# Mutating a nanobody against V-type ATP synthase subunit F

The target was V-type ATP synthase subunit F: MDMYKKIGVVGDKDSVLAFKALGIDVFPVVEDEEARKTIDKLAMTGYAVIFVTEHVAKNIEETIERYTRQVLPAVILIPSNQGTLNIGKQRISDNVEKAVGVNIL

The starting nanobody, numbered sequentially along its chain, was: DVQLVESGGGLVQAGGSLRLSCAASGFTFSDYYMYWGRQAPGKGREWVSGINYDGDVTAYASSVKGRFTISRDNAKNTLYLQMNNLKPEDTALYYCARGIDYFRGFAYWGQGTQVTVSS

This is the structural model for those sequences.
């Protein structure tokens, strides 16, 4: 595990499916424990950026807060049902750059 | 000061078992992912296993999956690696590290504990 290059999105199914077209790994989840465990697994398996929909994130705030205190991965909240059309490229690049020390988007 | 002290290594026959421990101090252990890594003589470092803050999510290198079990006891500030069905290729110096430190060039790795598996 010598390089973090992967980007994933965790969230409700309808909010995350559009990310597949962008080459982002998609992880639809239903339960709060499923969401927490998925995020933790991705953090250990080479994901530098993990997007989490706000609908899912609101129920696991302790998990989300834990990642704000760490350099990797960058856990970034995105609006539910707004998909990639609402992701500002600059905002994503800034958060990823802060987390890994280089721009990878 | 962050300290990680590995123990539990030794000489064991192929097919045998060992349990490694990693005693942590100088930081809030429960705030950190923890990893085991190893380095065989003349080889580069190999990531072995990882565990999340609460201990309920684990990950393993394919070479050890099904044989090794990572665990932690946050009340005792201790990380464990149960190694079963050991093979000669598991012979290495085993280290623990905080997950965030694993990719920062090894400055925070301890002395390690030697595991030697004889055939």
């Amino acid at each position: 595990m010598d390089m973090y290059k992967k980007i994933g999105v965790v969230g409700d199914k309808d909010s995350v499916l559009a990310f597949k077209a962008l080459g982002i790994d998609v992880f639809p989840v239903v339960e709060d424990e499923e969401a927490r465990k998925t995020i933790d697994k991705l953090a250990m398996t080479g994901y530098a950026v993990i997007f989490v929909t706000e609908h899912v994130a609101k129920n696991i705030e302790e998990t989300i807060e834990r990642y704000t205190r760490q350099v990797l991965p960058a856990v970034i909240l995105i609006p539910s049902n707004q998909g990639t059309l609402n992701i500002g490229k600059q905002r994503i690049s800034d958060n990823v750059e802060k987390a890994v020390g280089v721009n990878i988007l | 000061d962050v300290q990680l002290v590995e123990s539990g290594g030794g000489l064991v026959q192929a097919g045998g078992s060992l349990r490694l421990s990693c005693a942590a101090s100088g930081f809030t252990f429960s705030d950190y992912y923890m990893y085991w890594g190893r380095q065989a003589p003349g080889k580069g470092r190999e990531w072995v296993s990882g565990i999340n803050y609460d201990g309920d999510v684990t990950a393993y290198a394919s070479s050890v999956k099904g044989r090794f079990t990572i665990s932690r006891d946050n009340a005792k500030n201790t990380l464990y690696l149960q190694m079963n069905n050991l093979k000669p290729e598991d012979t290495a110096l085993y280290y623990c590290a905080r997950g965030i430190d694993y990719f920062r060039g090894f400055a925070y790795w301890g002395q390690g504990t030697q595991v030697t598996v004889s055939s």

All structures and effects on binding here are computed predictions, plausible estimates rather than measurements.

## CDR2 on the target's charged helix, and the CDR3 edge

Trial 1 made D56W/V57R/T58F in the binder's CDR2. Asp56 had formed a salt bridge with target Arg36, Val57 had rested against target Lys37, Asp40, Lys41 and Met44, and Thr58 had made a backbone hydrogen bond to that same Lys41. On a quick pass, predicted binding seemed badly hurt. No reliable pose emerged. Losing an acid and adding arginine beside two lysines probably suited this helix poorly, though the mutations were not separated.

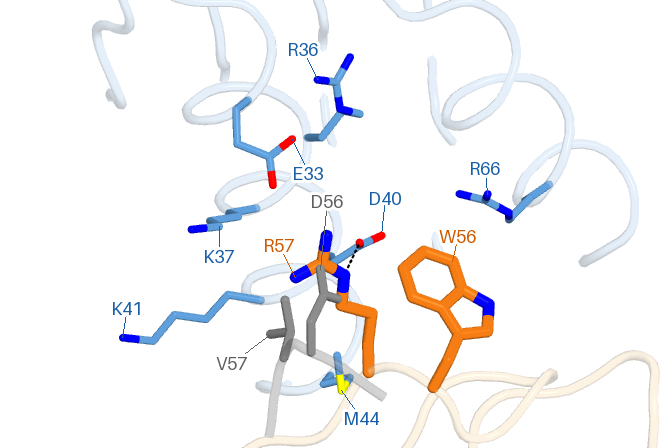
V57R and D56W near target Arg36, Lys37, Asp40 and Lys41, with old side chains in gray, new ones in orange and target residues in blue. Dashes in these pictures mark polar contacts in a single prediction; the discussion ignores those that don't recur across predictions.

Trial 2 tried F103N in CDR3, where Phe103 had leaned on target Tyr4. Predicted binding afterward was tentatively unchanged. Asn103 found no stable partner, binder Tyr102 picked up target Val71, and binder Asp54 lost its salt bridge to target Arg36. The ring at 103 appeared dispensable.

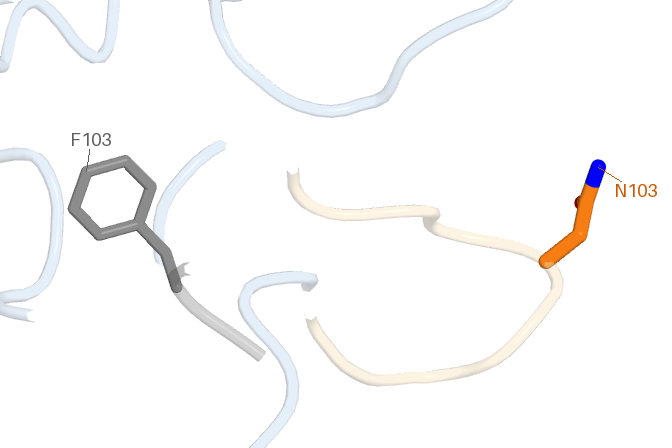
F103N, with the old binder overlaid on the new pose and no target residue near enough to draw.

Trial 3 combined D54L/D56T/A59G. Both aspartates had paired with target Arg36, while Ala59 had only grazed target Lys41, Met44 and Thr45. Introducing the three was predicted to lower binding sharply. The variant could not be placed with confidence, plausibly because the arginine had lost both acidic partners.

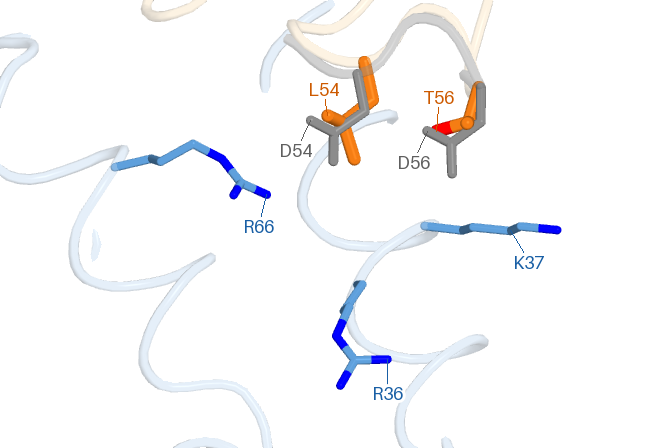
D56T and D54L beside target Arg36, Lys37 and Arg66.

Trial 4 made V57F/A59N/F103M, replacing the valine seated on the target's helix, the alanine at its margin and the ring against target Tyr4. When binding was modelled, the set hurt it severely. There was no dependable pose to inspect, but phenylalanine may have been too large for the space Val57 occupied.

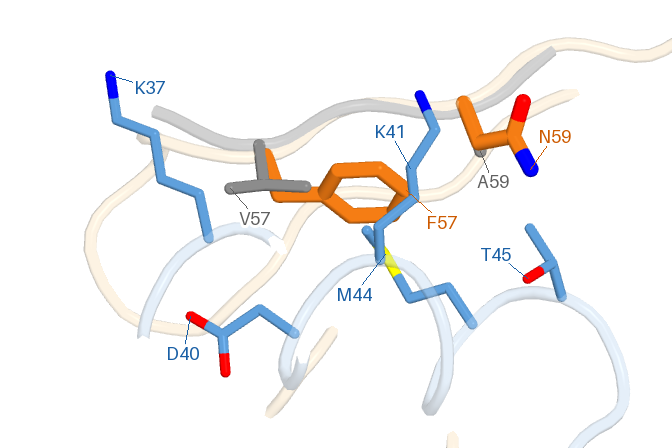
V57F and A59N overlaid on the earlier pose, with target Lys37, Lys41, Met44 and Thr45.

## Around target Asp40 and Met44, out to Tyr4

Trial 5 paired Y33F/N52D. Binder Tyr33 had hydrogen bonded to target Asp40 and Tyr67 and lain against Ala43 and Met44, and binder Asn52 had also bonded to Asp40. At first look, the pair seemed very damaging to predicted binding. No convincing complex formed. Both mutations removed a hydrogen bond donor to Asp40, and Asp52 would have put a negative charge beside it, a likely source of repulsion.

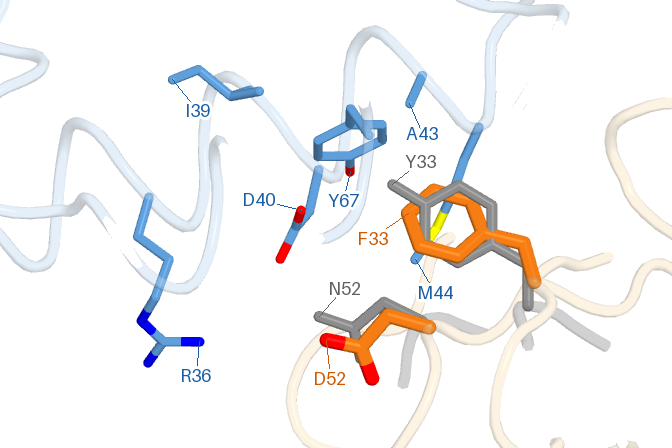
Y33F and N52D with target Asp40, Ala43, Met44 and Tyr67.

Trial 6, Y35W, enlarged a ring that had touched target Met44. Binding after this mutation was computed to be about the same. Trp35 kept that contact, reached target Met3 and Tyr4, and hydrogen bonded to the Met44 backbone. Why the extra contacts brought no benefit was unclear.

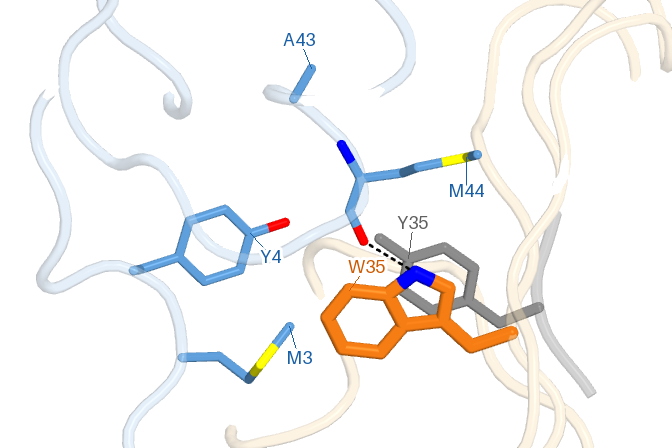
Y35W among target Met3, Tyr4, Ala43 and Met44.

Trial 7 tested D56T alone. Asp56 had bridged to target Arg36 while sitting near the like charge of target Glu33. Introducing threonine was predicted to lower binding. The pose became uncertain, suggesting that the salt bridge was worth more than relief from the nearby acid. That loss may also have contributed in trials 1 and 3.

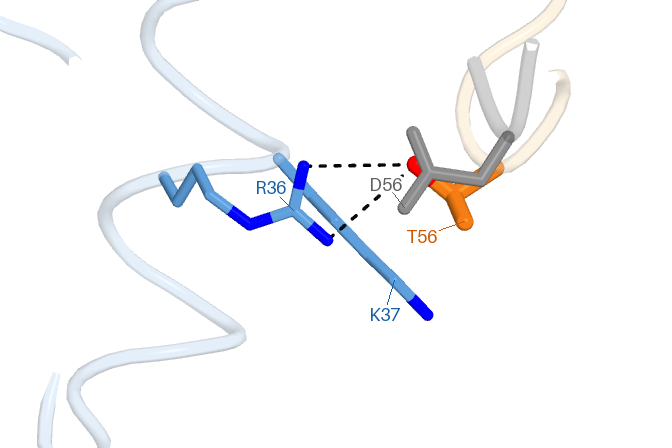
D56T next to target Arg36 and Lys37.

Trial 8 made T58Y, where Thr58 had held target Lys41 through its backbone. Evaluated computationally, the mutation neither helped nor hurt binding. Tyr58 kept the hydrogen bond, and binder Ile100 gained contact with target Gln70. A main-chain interaction presumably asked little of the side chain.

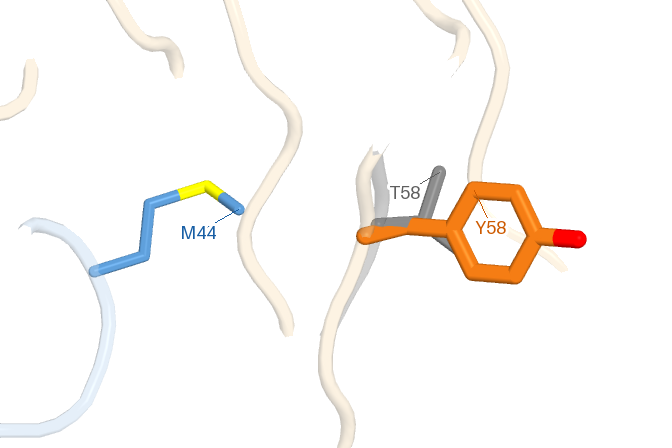
T58Y shown with target Met44.

Trial 9, F103Y, added a hydroxyl to the ring lying on target Tyr4. A quick pass suggested it was neutral for predicted binding. Tyr103 kept the same partner, and the hydroxyl apparently added nothing useful. The starting nanobody remained the current lead.

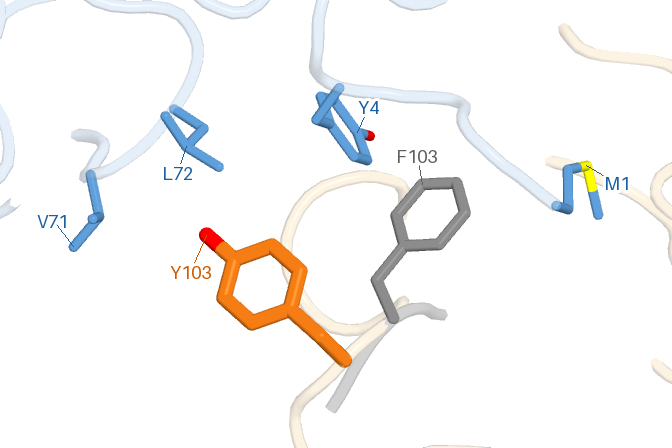
F103Y near target Met1, Tyr4, Val71 and Leu72.

## Target Arg66 and Tyr67, and the neighboring Met44 patch

Trial 10 combined Y35F/Y53W. Tyr35 had touched target Met44, while Tyr53 had lain along target Arg66 and hydrogen bonded to Gln70. Predicted binding after the pair was tentatively improved, and this became the current lead. Phe35 stayed on Met44, Trp53 traded the hydrogen bond for packing against both Arg66 and Tyr67, and binder Ile100 met Gln70. A broad indole can suit flat arginine and tyrosine side chains, though neither mutation was tested alone.

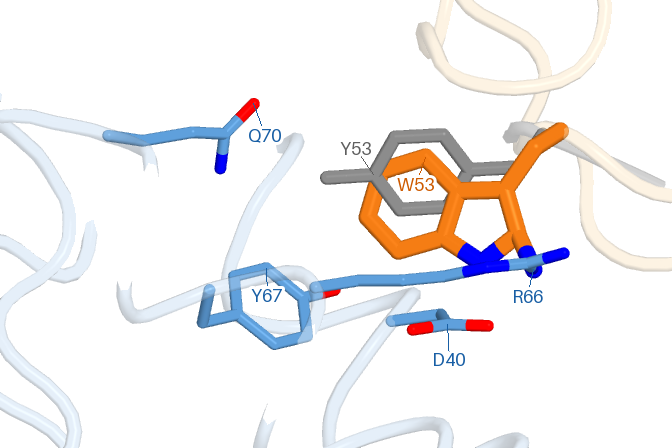
Y53W with target Asp40, Arg66, Tyr67 and Gln70.

Trial 11 added S30Y/F35V/I51L. Ser30 had skimmed target Arg66, Phe35 had rested on target Met44, and Ile51 had just reached that methionine. Introducing these was expected to leave binding intact, and they were not kept. Tyr30 settled against Arg66, while Val35 and Leu51 only brushed Met44. Binder Tyr33 gained a bond to the target's Ala43 backbone, and binder Trp47 and Phe103 met target Thr45 and Met44, respectively. Gains and losses may have cancelled.

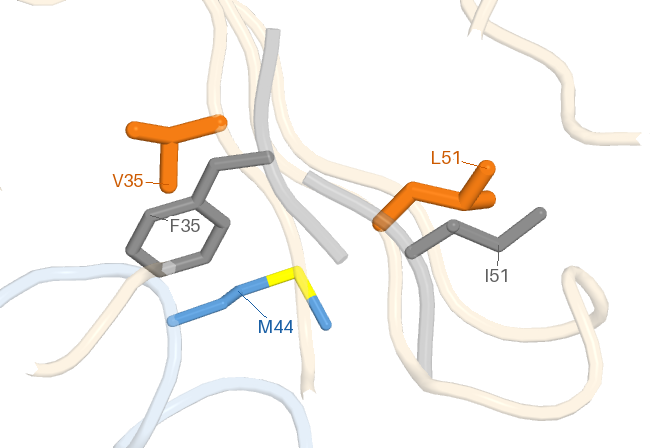
F35V and I51L beside target Met44.

Trial 12 made W53L/Y102N. Trp53 had covered target Arg66 and Tyr67, whereas binder Tyr102 had no consistent partner. Binding was modelled for the pair, which hurt it. Leu53 retained only Arg66, and Asn102 scarcely reached target Leu72. Losing the aromatic face at 53 was a plausible cause, although a cost at 102 could not be excluded.

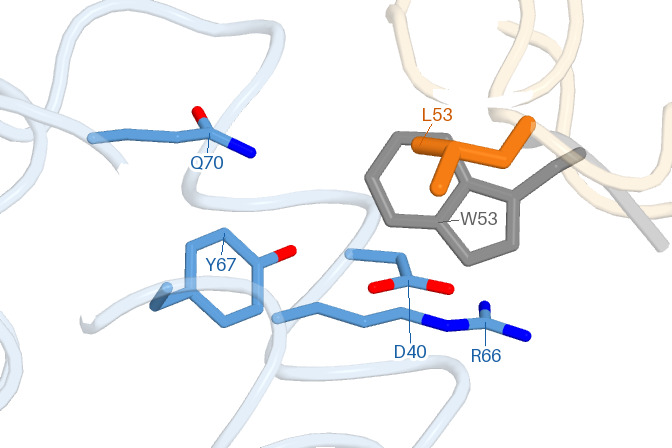
W53L near target Arg66, Tyr67 and Gln70.

Trial 13 tried Y33A. In the current lead, Tyr33 had packed against target Met44 but no longer made its original hydrogen bonds. On a first reading, the truncation seemed neutral for predicted binding and was not carried forward. Ala33 hardly touched Met44, and binder Ile100 lost target Gln70. The large ring apparently contributed little in this background.

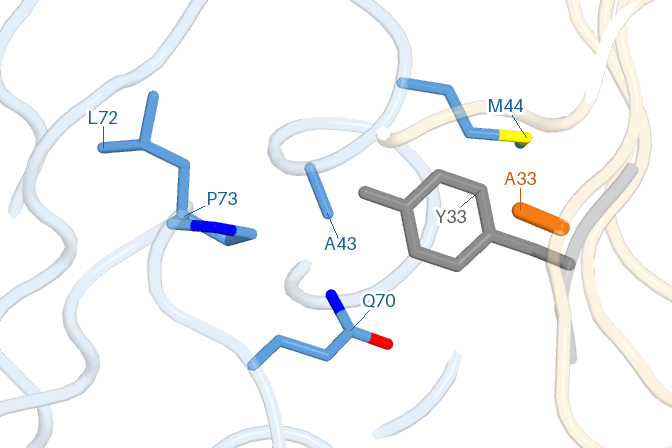
Y33A with target Ala43, Met44, Gln70 and Leu72.

Trial 14 combined I51V/V57Y/A59D. Ile51 and Ala59 had made glancing contacts around target Met44, while Val57 had sat snugly on the same helix. Predicted binding after these mutations was greatly reduced. No trustworthy pose remained. As in trial 4, an aromatic at 57 may have crowded the helix, but both trials also made position 59 polar.

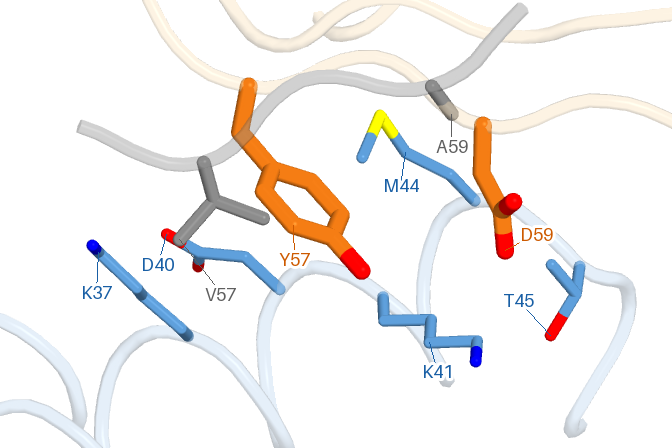
V57Y and A59D by target Lys37, Asp40, Lys41 and Met44.

Trial 15 made Y33N, again replacing the ring on target Met44. Introducing asparagine was predicted to raise binding, and the variant became the current lead. Asn33 kept the Met44 contact and added a hydrogen bond to target Tyr67. Since alanine had been neutral, the benefit probably came from a well-placed polar group rather than from shrinking the side chain alone.

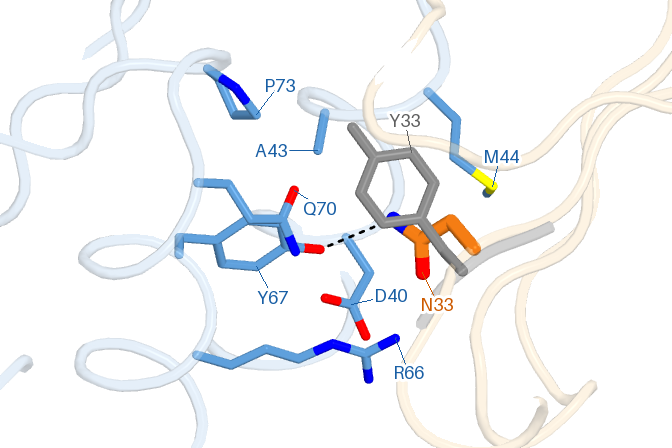
Y33N among target Asp40, Ala43, Met44 and Tyr67.

## CDR2 across both target helices

Trial 16 paired G50F/T58W. Gly50 had lain just within reach of target Met44, and Thr58 had made its backbone bond to target Lys41. When binding was computed, the pair hurt it heavily. The binder had no reliable placement. Position 58 had accepted tyrosine earlier, so crowding at 50 seemed the likelier explanation.

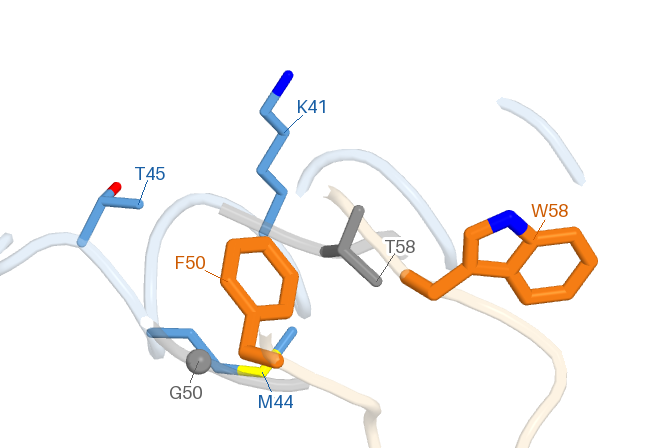
T58W and G50F near target Lys41, Met44 and Thr45.

Trial 17 made D54N/T58V/F106W. Asp54 had formed a salt bridge with target Arg36, Thr58 had bonded to target Lys41, and Phe106 had lacked any lasting target contact. A quick pass showed no clear effect on predicted binding, so the current lead stayed. Asn54 only grazed Arg36, Val58 preserved the backbone bond, and Trp106 found no partner. Binder Asp56 now lay near target Asp40, and binder Trp47 lost target Met1. The charge at 54 appeared expendable with Asp56 still present.

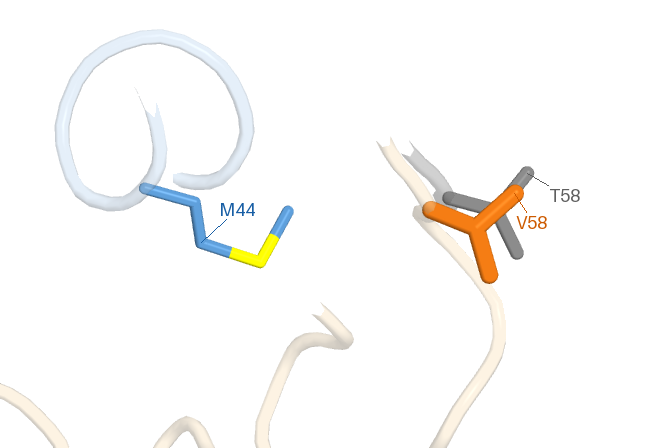
T58V shown with target Met44.

Trial 18 combined G50M/W53Q, replacing the glycine at the edge of target Met44 and the indole on target Arg66 and Tyr67. Modelled binding afterward was much weaker. Met50 pressed against Met44, and Gln53 kept Arg66 and hydrogen bonded to Tyr67, but the pose shifted. Binder Asp31 and Tyr32 gained target Arg69 and Gln70, while binder Phe35 and Trp47 lost target Met44 and Met1, and binder Asp54 approached the like-charged target Asp40. Bulk at 50 may have displaced the binder, though losing the ring at 53 could also have mattered.

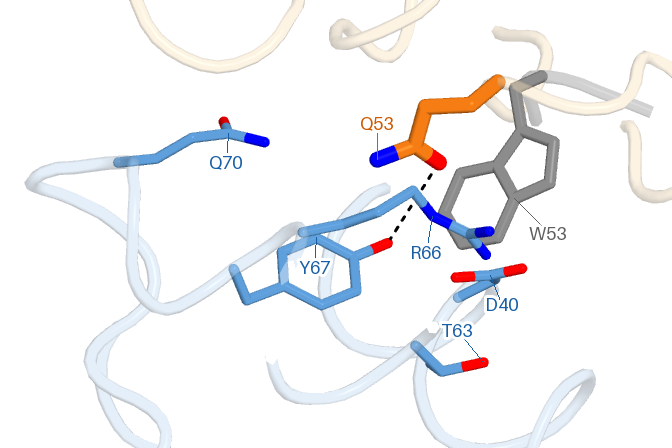
W53Q with target Asp40, Thr63, Arg66 and Tyr67.

Trial 19 made F35Y/W53F/D54N. Phe35 had touched target Met44, Trp53 had spanned target Arg66 and Tyr67, and Asp54 had paired with target Arg36. Introducing the set was predicted to raise binding, making it the current lead. Tyr35 stayed on Met44, Phe53 held only Arg66, and Asn54 brushed Arg36. Binder Asp31 gained a salt bridge to target Arg69 and binder Tyr32 met target Gln70, although binder Asp56 neared target Asp40. The same two gains had appeared in trial 18, so perhaps they paid off here because 54 was neutral, 53 aromatic and 50 still small. No single mutation could be credited.

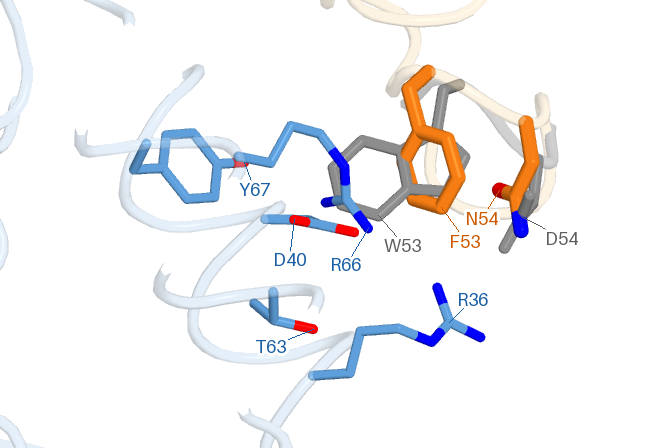
W53F and D54N beside target Arg36, Asp40, Arg66 and Tyr67.

## The whole interface

The best design was the one from trial 19: DVQLVESGGGLVQAGGSLRLSCAASGFTFSDYNMYWGRQAPGKGREWVSGINFNGDVTAYASSVKGRFTISRDNAKNTLYLQMNNLKPEDTALYYCARGIDYFRGFAYWGQGTQVTVSS

It carried Y33N/Y53F/D54N, with position 35 back at tyrosine. Its predicted binding was far better than the starting nanobody's, with moderate confidence in the modelled interface.

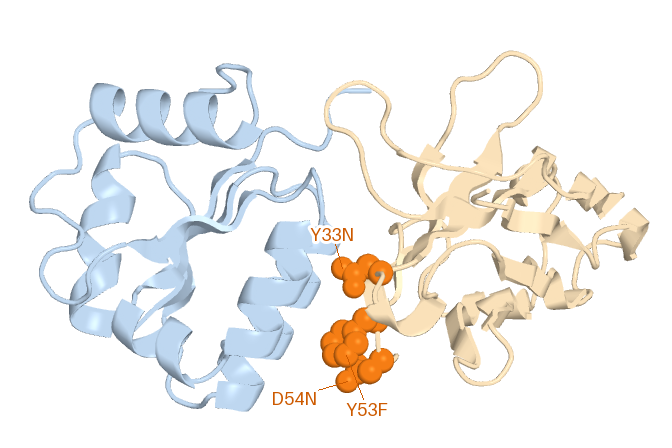
The final complex, with the target in pale blue, the binder in pale orange and side chains that differ from the start as orange spheres.

Against the target's helix from Arg36 to Met44, the predictions favored keeping a compact CDR2: an acid at 56 for Arg36, an amide at 52 for Asp40, and valine at 57 between the lysines and Met44. Of these, only Asp56 was tested alone. Toward the target's second helix, they favored asparagine at 33 to bond with Tyr67 and an aromatic at 53 over Arg66, supported by binder Asp31 and Tyr32 on target Arg69 and Gln70.

Binder positions 35, 58 and 103 tolerated varied side chains, and 54 could be a neutral amide. Binder Tyr102 ended up against target Tyr4, Leu72, Val102 and Ile104, though its contribution was never isolated. The predictions argued against removing the acid at 56 and, on the evidence of combined mutations only, against bulk at 50 or 57, an acid at 52, replacing Ala59, or a nonaromatic residue at 53.